Client: The target is a TonB-dependent receptor from Thermococcus sp.

Target sequence: MGHSIHYKTNIVRWSGFRELVKRVAYGIGYEVEVEKNYLVLNPGHPLVEPLIIEKKGMGFAKTNLIEPHHSIYLLVLHSVAFFGSVELWED

Starting binder: MKKKSKEELFEWILEEAEKRPGPGAPEIEAALLRALNALRGNPEKVRNLLLAFFEYLEEEEERQ

Backbone model:
């Protein structure tokens, strides 16, 4: 069985969060897609699902605990607290 | 401004996190430390990650 991160977000300062994520992605070499109501962060690893963050919603991404991607995902998700609210749990 | 070391950037980011309202400062610190450790073999990515947060948070401070 793999390992997944689950999250529920309500991001009030959405444009600011999108800008932070784009800077992170550029800095560490992830692909990023930014849309009106969601973004996708993709490290390009076959065993790590892309991280899809909605402005307001719930989601999950299987990481299989593969580093550095697992730790980067947690950092990005925890940083939502600068811009709104987030709930996180792992299994 | 003088060039900041990785340690100075890290400390600045944590200080800025503590100034903001909300429950997340210890969790952000732990997550940042884990991410930096996971990237320890690539110092350019470590610097880039810290700069992403520093530049964004500095811009937000200027808007206030």
């Amino acid at each position: 069985m793999g390992h997944s991160i689950h999250y529920k977000t309500n991001i009030v300062r959405w444009s600011g969060f999108r800008e932070l994520v784009k800077r992170v992605a550029y800095g560490i070499g992830y692909e990023v897609e930014v849309e009106k109501n969601y973004l996708v962060l993709n490290p390009g690893h076959p065993l790590v699902e892309p991280l899809i963050i909605e402005k307001k919603g719930m989601g999950f991404a299987k990481t299989n605990l593969i580093e550095p991607h697992h730790s980067i995902y947690l950092l990005v998700l925890h940083s939502v607290a600068f811009f709104g609210s987030v709930e996180l749990w792992e299994d | 401004m003088k060039k900041k070391s990785k340690e100075e950037l890290f400390e600045w980011i944590l200080e800025e996190a503590e100034k903001r309202p909300g429950p997340g400062a210890p969790e952000i610190e732990a997550a940042l430390l884990r991410a930096l450790n996971a990237l320890r073999g690539n110092p350019e990515k470590v610097r880039n990650l810290l700069l992403a947060f520093f530049e964004y948070l500095e811009e937000e401070e200027e808007r206030q």

Consultant: Every structure and binding outcome here is a computational prediction, not a measurement.

Client: The first design is p.Ile28Pro/p.Glu60Gln. Binder Ile28 rests against target His78 and Phe82, and Glu60 forms a salt bridge with target Arg13. What happens?

Consultant: A large predicted loss, with no reliable binding pose. Proline may distort the binder's second helix while glutamine gives up a charge pair, but their effects cannot be separated.

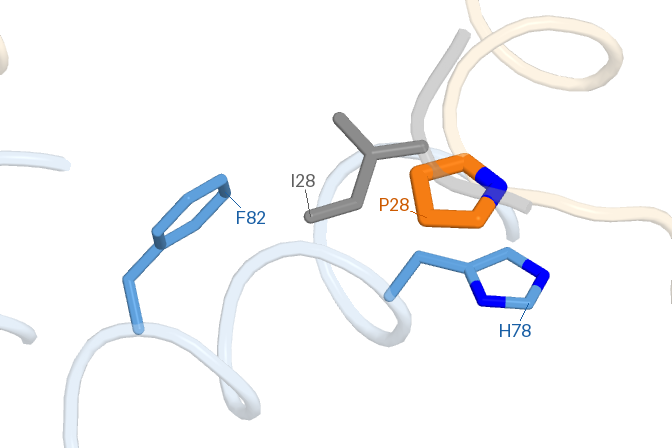
Binder p.Ile28Pro by target His78 and Phe82, with the old side chain gray, the new orange and target residues blue. Throughout, dashed lines are the polar contacts of just the one model drawn; the text goes by what most predictions agree on, which may be fewer bonds.

Client: And p.Ala31Gly/p.Asn48Glu? Binder Ala31 touches target Leu75 and His78; Asn48 hydrogen-bonds to the backbone of target Gly27.

Consultant: The predicted loss is large, and the binder's placement uncertain. Glycine may loosen the helix, and glutamate's side chain cannot donate a hydrogen bond.

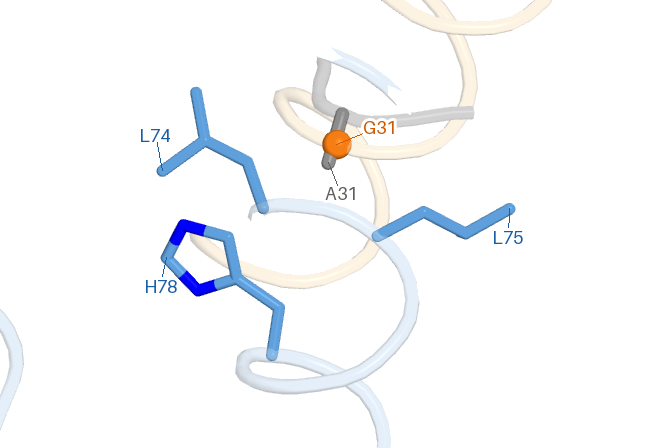
Binder p.Ala31Gly by target Leu74, Leu75 and His78.

Client: What about p.Phe53Ala/p.Tyr56Val? Binder Phe53 contacts target Leu20, Val24, Leu75 and Ser79; Tyr56 contacts target Gly16, Leu20 and Phe83.

Consultant: It brings a large predicted loss and no dependable pose. Shrinking both aromatic side chains together may remove too much nonpolar surface.

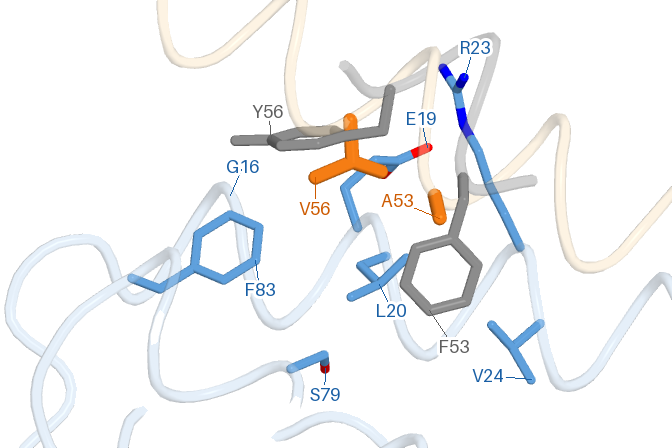
Binder p.Phe53Ala/p.Tyr56Val by target Leu20, Val24 and Phe83.

Client: Take p.Ala38Gly/p.Leu51Gln/p.Tyr56Val. Binder Ala38 meets target Glu67 and Pro68, Leu51 has no steady partner, and Tyr56 meets target Gly16, Leu20 and Phe83.

Consultant: A large predicted gain makes this the running best. Binder Val56 fits against target Glu19, Leu20, Arg23 and Phe83, Gly38 grazes target Pro68, and Gln51 stays free. Binder Glu55 now pairs with target Arg23, and Leu57 reaches target Phe83. Valine may let the third helix settle closer, though no substitution earns the credit alone.

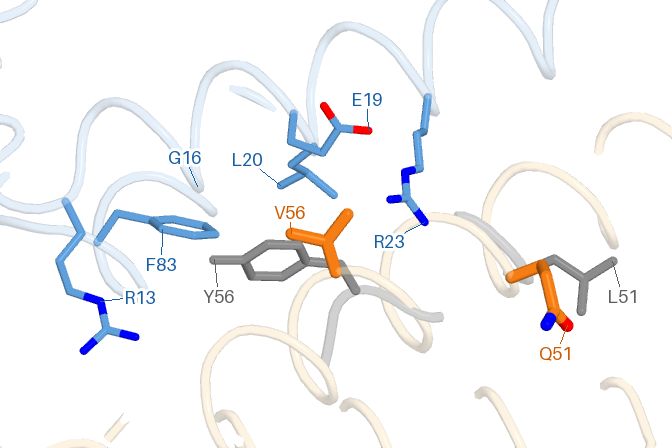
Binder p.Leu51Gln/p.Tyr56Val with target Glu19, Leu20, Arg23 and Phe83.

Client: How does p.Leu49Ile/p.Ala52Tyr/p.Glu59Trp compare? Binder Leu49 touches target Val24 and Leu75, Ala52 touches target Arg23 and Val24, and Glu59 pairs with that arginine.

Consultant: It shows a large predicted loss. Binder Ile49 keeps only target Leu75, Tyr52 keeps only target Val24, and Trp59 skims target Gly16 and Phe83. Tyrosine may be too bulky where the helices approach closely.

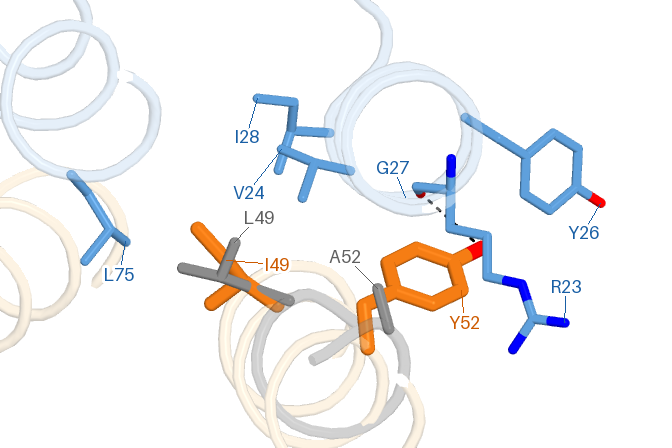
Binder p.Leu49Ile/p.Ala52Tyr by target Arg23, Val24 and Leu75.

Client: And p.Arg20Asn/p.Leu32Asn? Binder Arg20, in a loop, touches target Phe82 and hydrogen-bonds to target Ala81's backbone; Leu32 lies against target Leu75.

Consultant: A large predicted loss, without a trustworthy pose. Putting polar asparagine into a leucine-to-leucine contact is a plausible cause, though not an isolated one.

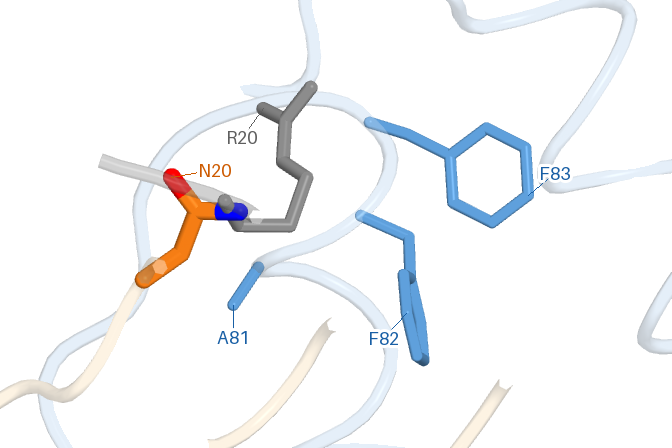
Binder p.Arg20Asn overlaid on the earlier pose, by target Ala81 and Phe82.

Client: What does p.Glu55Trp do? Binder Glu55 forms a salt bridge with target Arg23.

Consultant: It gives a predicted loss. Tryptophan leans on the arginine, but binder Val56 and Glu59 lose their contacts with it. The ring apparently cannot make up for the charge pairing.

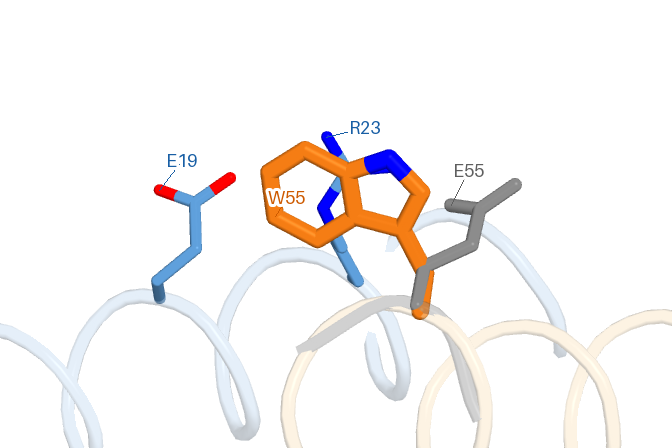
Binder p.Glu55Trp by target Glu19 and Arg23.

Client: Consider p.Glu59Lys/p.Glu60Asp/p.Gln64His. Binder Glu59 pairs with target Arg23, and Glu60 with target Arg13 while touching Phe83. The binder's terminal Gln64 also meets Arg13.

Consultant: Predicted binding is about unchanged, so the running best stays. Binder Asp60 keeps both partners, Lys59 has none that is steady, and His64 brushes target Arg13. The salt bridge from position 59 seems dispensable.

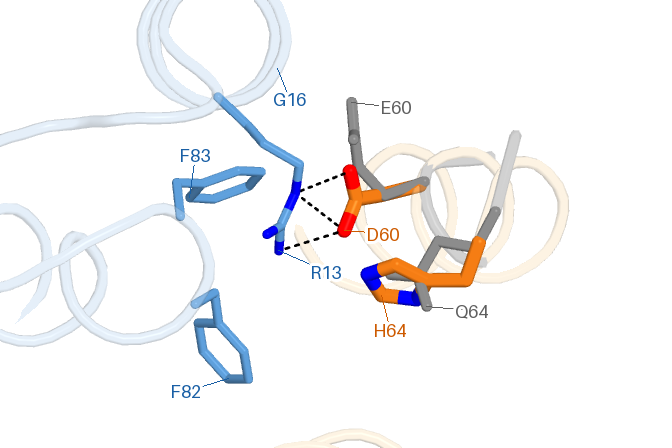
Binder p.Glu60Asp/p.Gln64His by target Arg13 and Phe83.

Client: And p.Ala35His/p.Gly38Lys/p.Lys45Phe? Binder Ala35 sits against target Ser71, Ile72 and Leu75, Gly38 grazes target Pro68, and Lys45 hydrogen-bonds to target Ile28's backbone.

Consultant: The result is a large predicted loss, with no clear placement. Larger side chains may crowd the second helix's contact face, and phenylalanine cannot supply lysine's hydrogen bond.

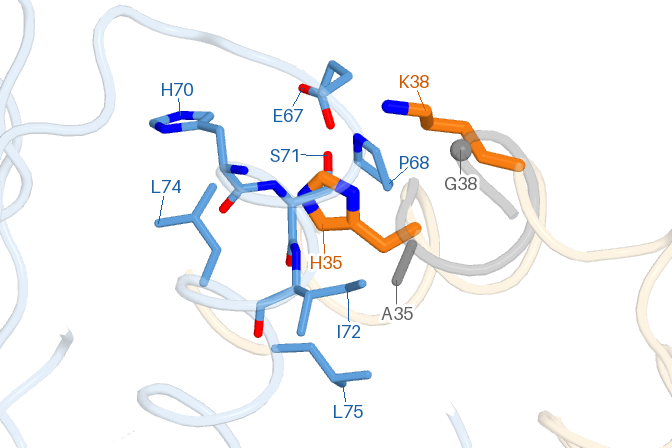
Binder p.Ala35His/p.Gly38Lys overlaid on the earlier pose, by target Pro68, Ser71 and Ile72.

Client: What about p.Arg20Gln, where the binder's arginine contacts target Phe82 and the Ala81 backbone?

Consultant: A predicted gain, carried into the running best. Glutamine keeps the Phe82 contact without the hydrogen bond. It may suit this nonpolar edge better than a charged group, but the contacts alone do not explain the gain.

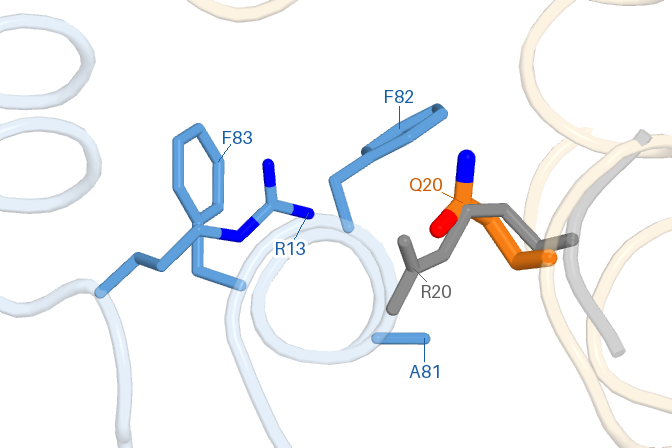
Binder p.Arg20Gln by target Ala81 and Phe82.

Client: How about p.Glu27Phe/p.Lys45Glu/p.Asn48His? Binder Glu27 touches target His78, while Lys45 and Asn48 hydrogen-bond to the target backbone at Ile28 and Gly27.

Consultant: Here the predicted loss is large. All three keep their neighbours, but binder Glu45 loses the hydrogen bond, which may contribute. Binder Ala17 also leaves target Phe82, and Arg34 loses its salt bridge to target Glu67.

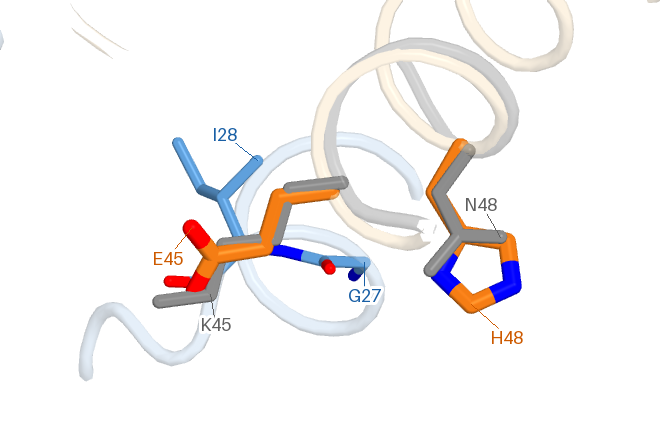
Binder p.Lys45Glu/p.Asn48His by target Gly27 and Ile28.

Client: And p.Val46Tyr? Binder Val46, in the third helix, has no steady target contact.

Consultant: No appreciable predicted change, and it is not kept. Tyrosine finds no partner either, which probably explains the tolerance.

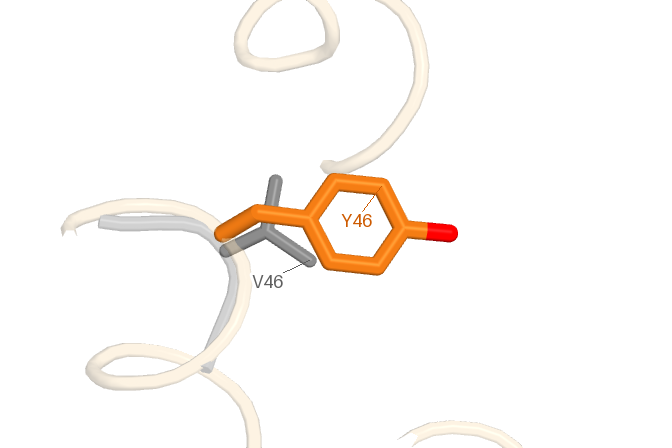
Binder p.Val46Tyr, with no target residue near enough to draw.

Client: Take p.Ala35Gln/p.Leu39Ala/p.Glu55Asp. Binder Ala35 touches target Ser71 and Ile72, Leu39 touches target Pro68 and Ile72, and Glu55 pairs with target Arg23.

Consultant: That produces a large predicted loss and no reliable complex. Crowding at binder position 35, reduced packing at 39 and shorter reach at 55 could each contribute.

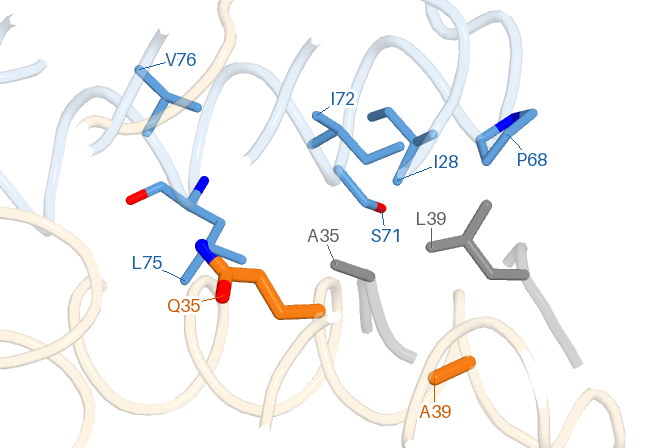
Binder p.Ala35Gln/p.Leu39Ala overlaid on the earlier pose, by target Pro68, Ser71 and Ile72.

Client: What of p.Gln20Met/p.Phe53Leu/p.Glu59Asp? Binder Gln20 touches target Phe82; Phe53 spans target Leu20, Val24, Leu75, Ser79 and Phe82; Glu59 pairs with target Arg23.

Consultant: The prediction is about level, and the running best stands. Binder Met20 adds target Ala81, Leu53 retains only target Leu20, and Asp59 has no steady partner. The ring seems less necessary than its contacts suggest, unless methionine compensates.

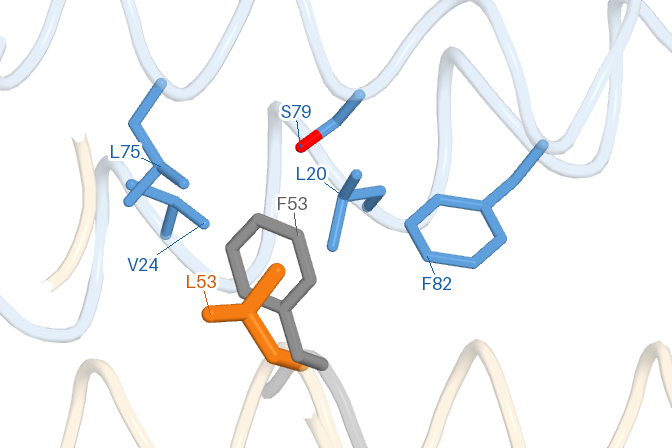
Binder p.Phe53Leu by target Leu20, Val24 and Leu75.

Client: And p.Gly24Asp/p.Glu27Ala? Binder Gly24, in the loop, has no steady contact; Glu27 rests on target His78.

Consultant: This is a predicted gain, and both join the running best. Binder Asp24 stays free, Ala27 keeps target His78, and Pro23 now meets target Ala81 and Phe82. Meanwhile binder Ile28 leaves target His78, and Ala35 and Leu39 leave target Ile72. The loop may settle more favorably, through either substitution or both.

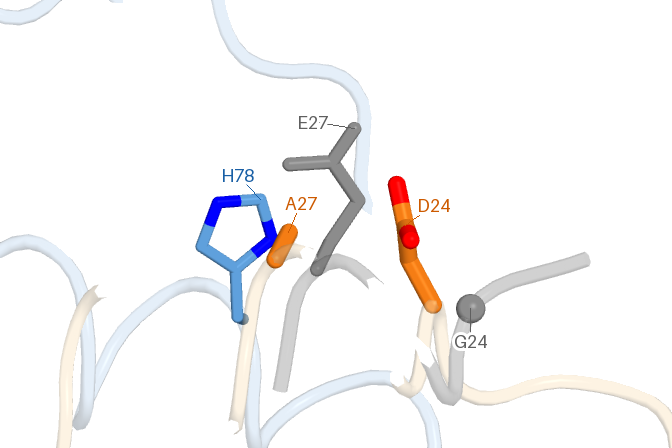
Binder p.Gly24Asp/p.Glu27Ala with target His78.

Client: How does p.Glu16Ala/p.Leu39Phe/p.Phe53Thr fare? Binder Glu16 grazes target Phe82, Leu39 touches target Pro68, and Phe53 spans target Leu20, Val24, Leu75 and Ser79.

Consultant: With neither a predicted gain nor a loss, it is not adopted. Binder Ala16 still grazes target Phe82, Phe39 reaches target Ile28, Pro68 and Ile72, and Thr53 only skims target Leu20 and Val24. Added packing at 39 may offset what 53 gives up.

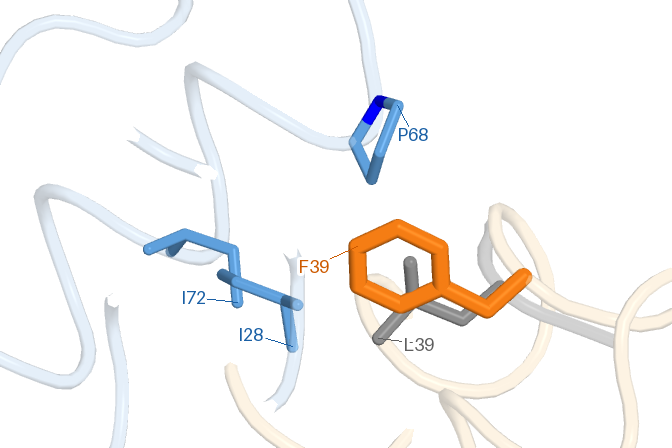
Binder p.Leu39Phe by target Ile28, Pro68 and Ile72.

Client: And p.Glu16Ala alone, where the binder's first helix brushes target Phe82?

Consultant: Predicted binding holds roughly steady, so glutamate stays. Alanine makes the same glancing contact, suggesting this side chain matters little.

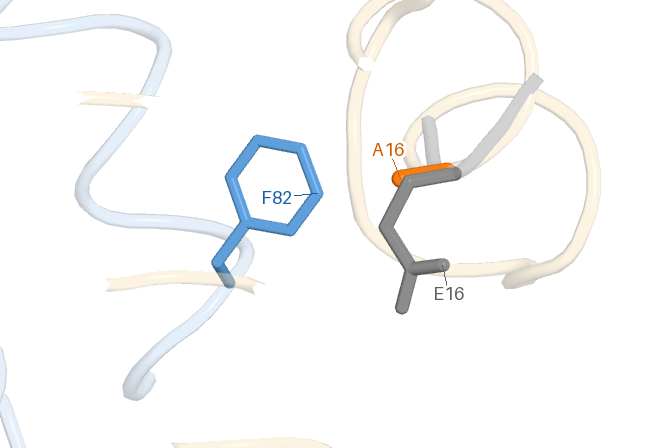
Binder p.Glu16Ala by target Phe82.

Client: Which design is best overall?

Consultant: The one carrying p.Arg20Gln/p.Gly24Asp/p.Glu27Ala/p.Ala38Gly/p.Leu51Gln/p.Tyr56Val, a large predicted gain over the start with a confidently modelled interface.

Its sequence: MKKKSKEELFEWILEEAEKQPGPDAPAIEAALLRALNGLRGNPEKVRNLLQAFFEVLEEEEERQ

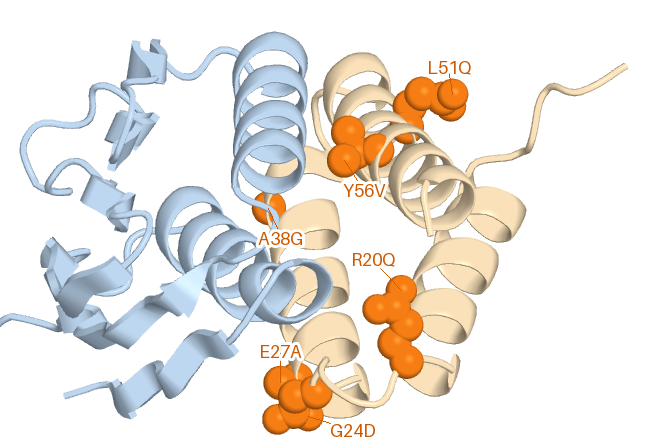
The final complex, with the target pale blue, the binder pale orange and side chains changed from the start as orange spheres.

Client: What does this target want from a binder?

Consultant: The predictions favor nonpolar cover for target Leu20, Val24, Leu75, Phe82 and Phe83, supplied by binder Ile28, Leu32, Leu49, Phe53, Val56 and Leu57. Position 53 can shrink in some combinations. They favor small alanines at binder positions 31, 35 and 52, and a loop with Gln20 and Pro23 against target Phe82.

Around that patch, they favor hydrogen-bond donors at binder positions 45 and 48 for the target backbone, and acidic side chains at 55 and 60 for target Arg23 and Arg13. They disfavor tryptophan at binder position 55. Proline at 28, a polar residue at 32 and bulk at 35 or 52 also look worth avoiding, though that evidence comes only from combined substitutions.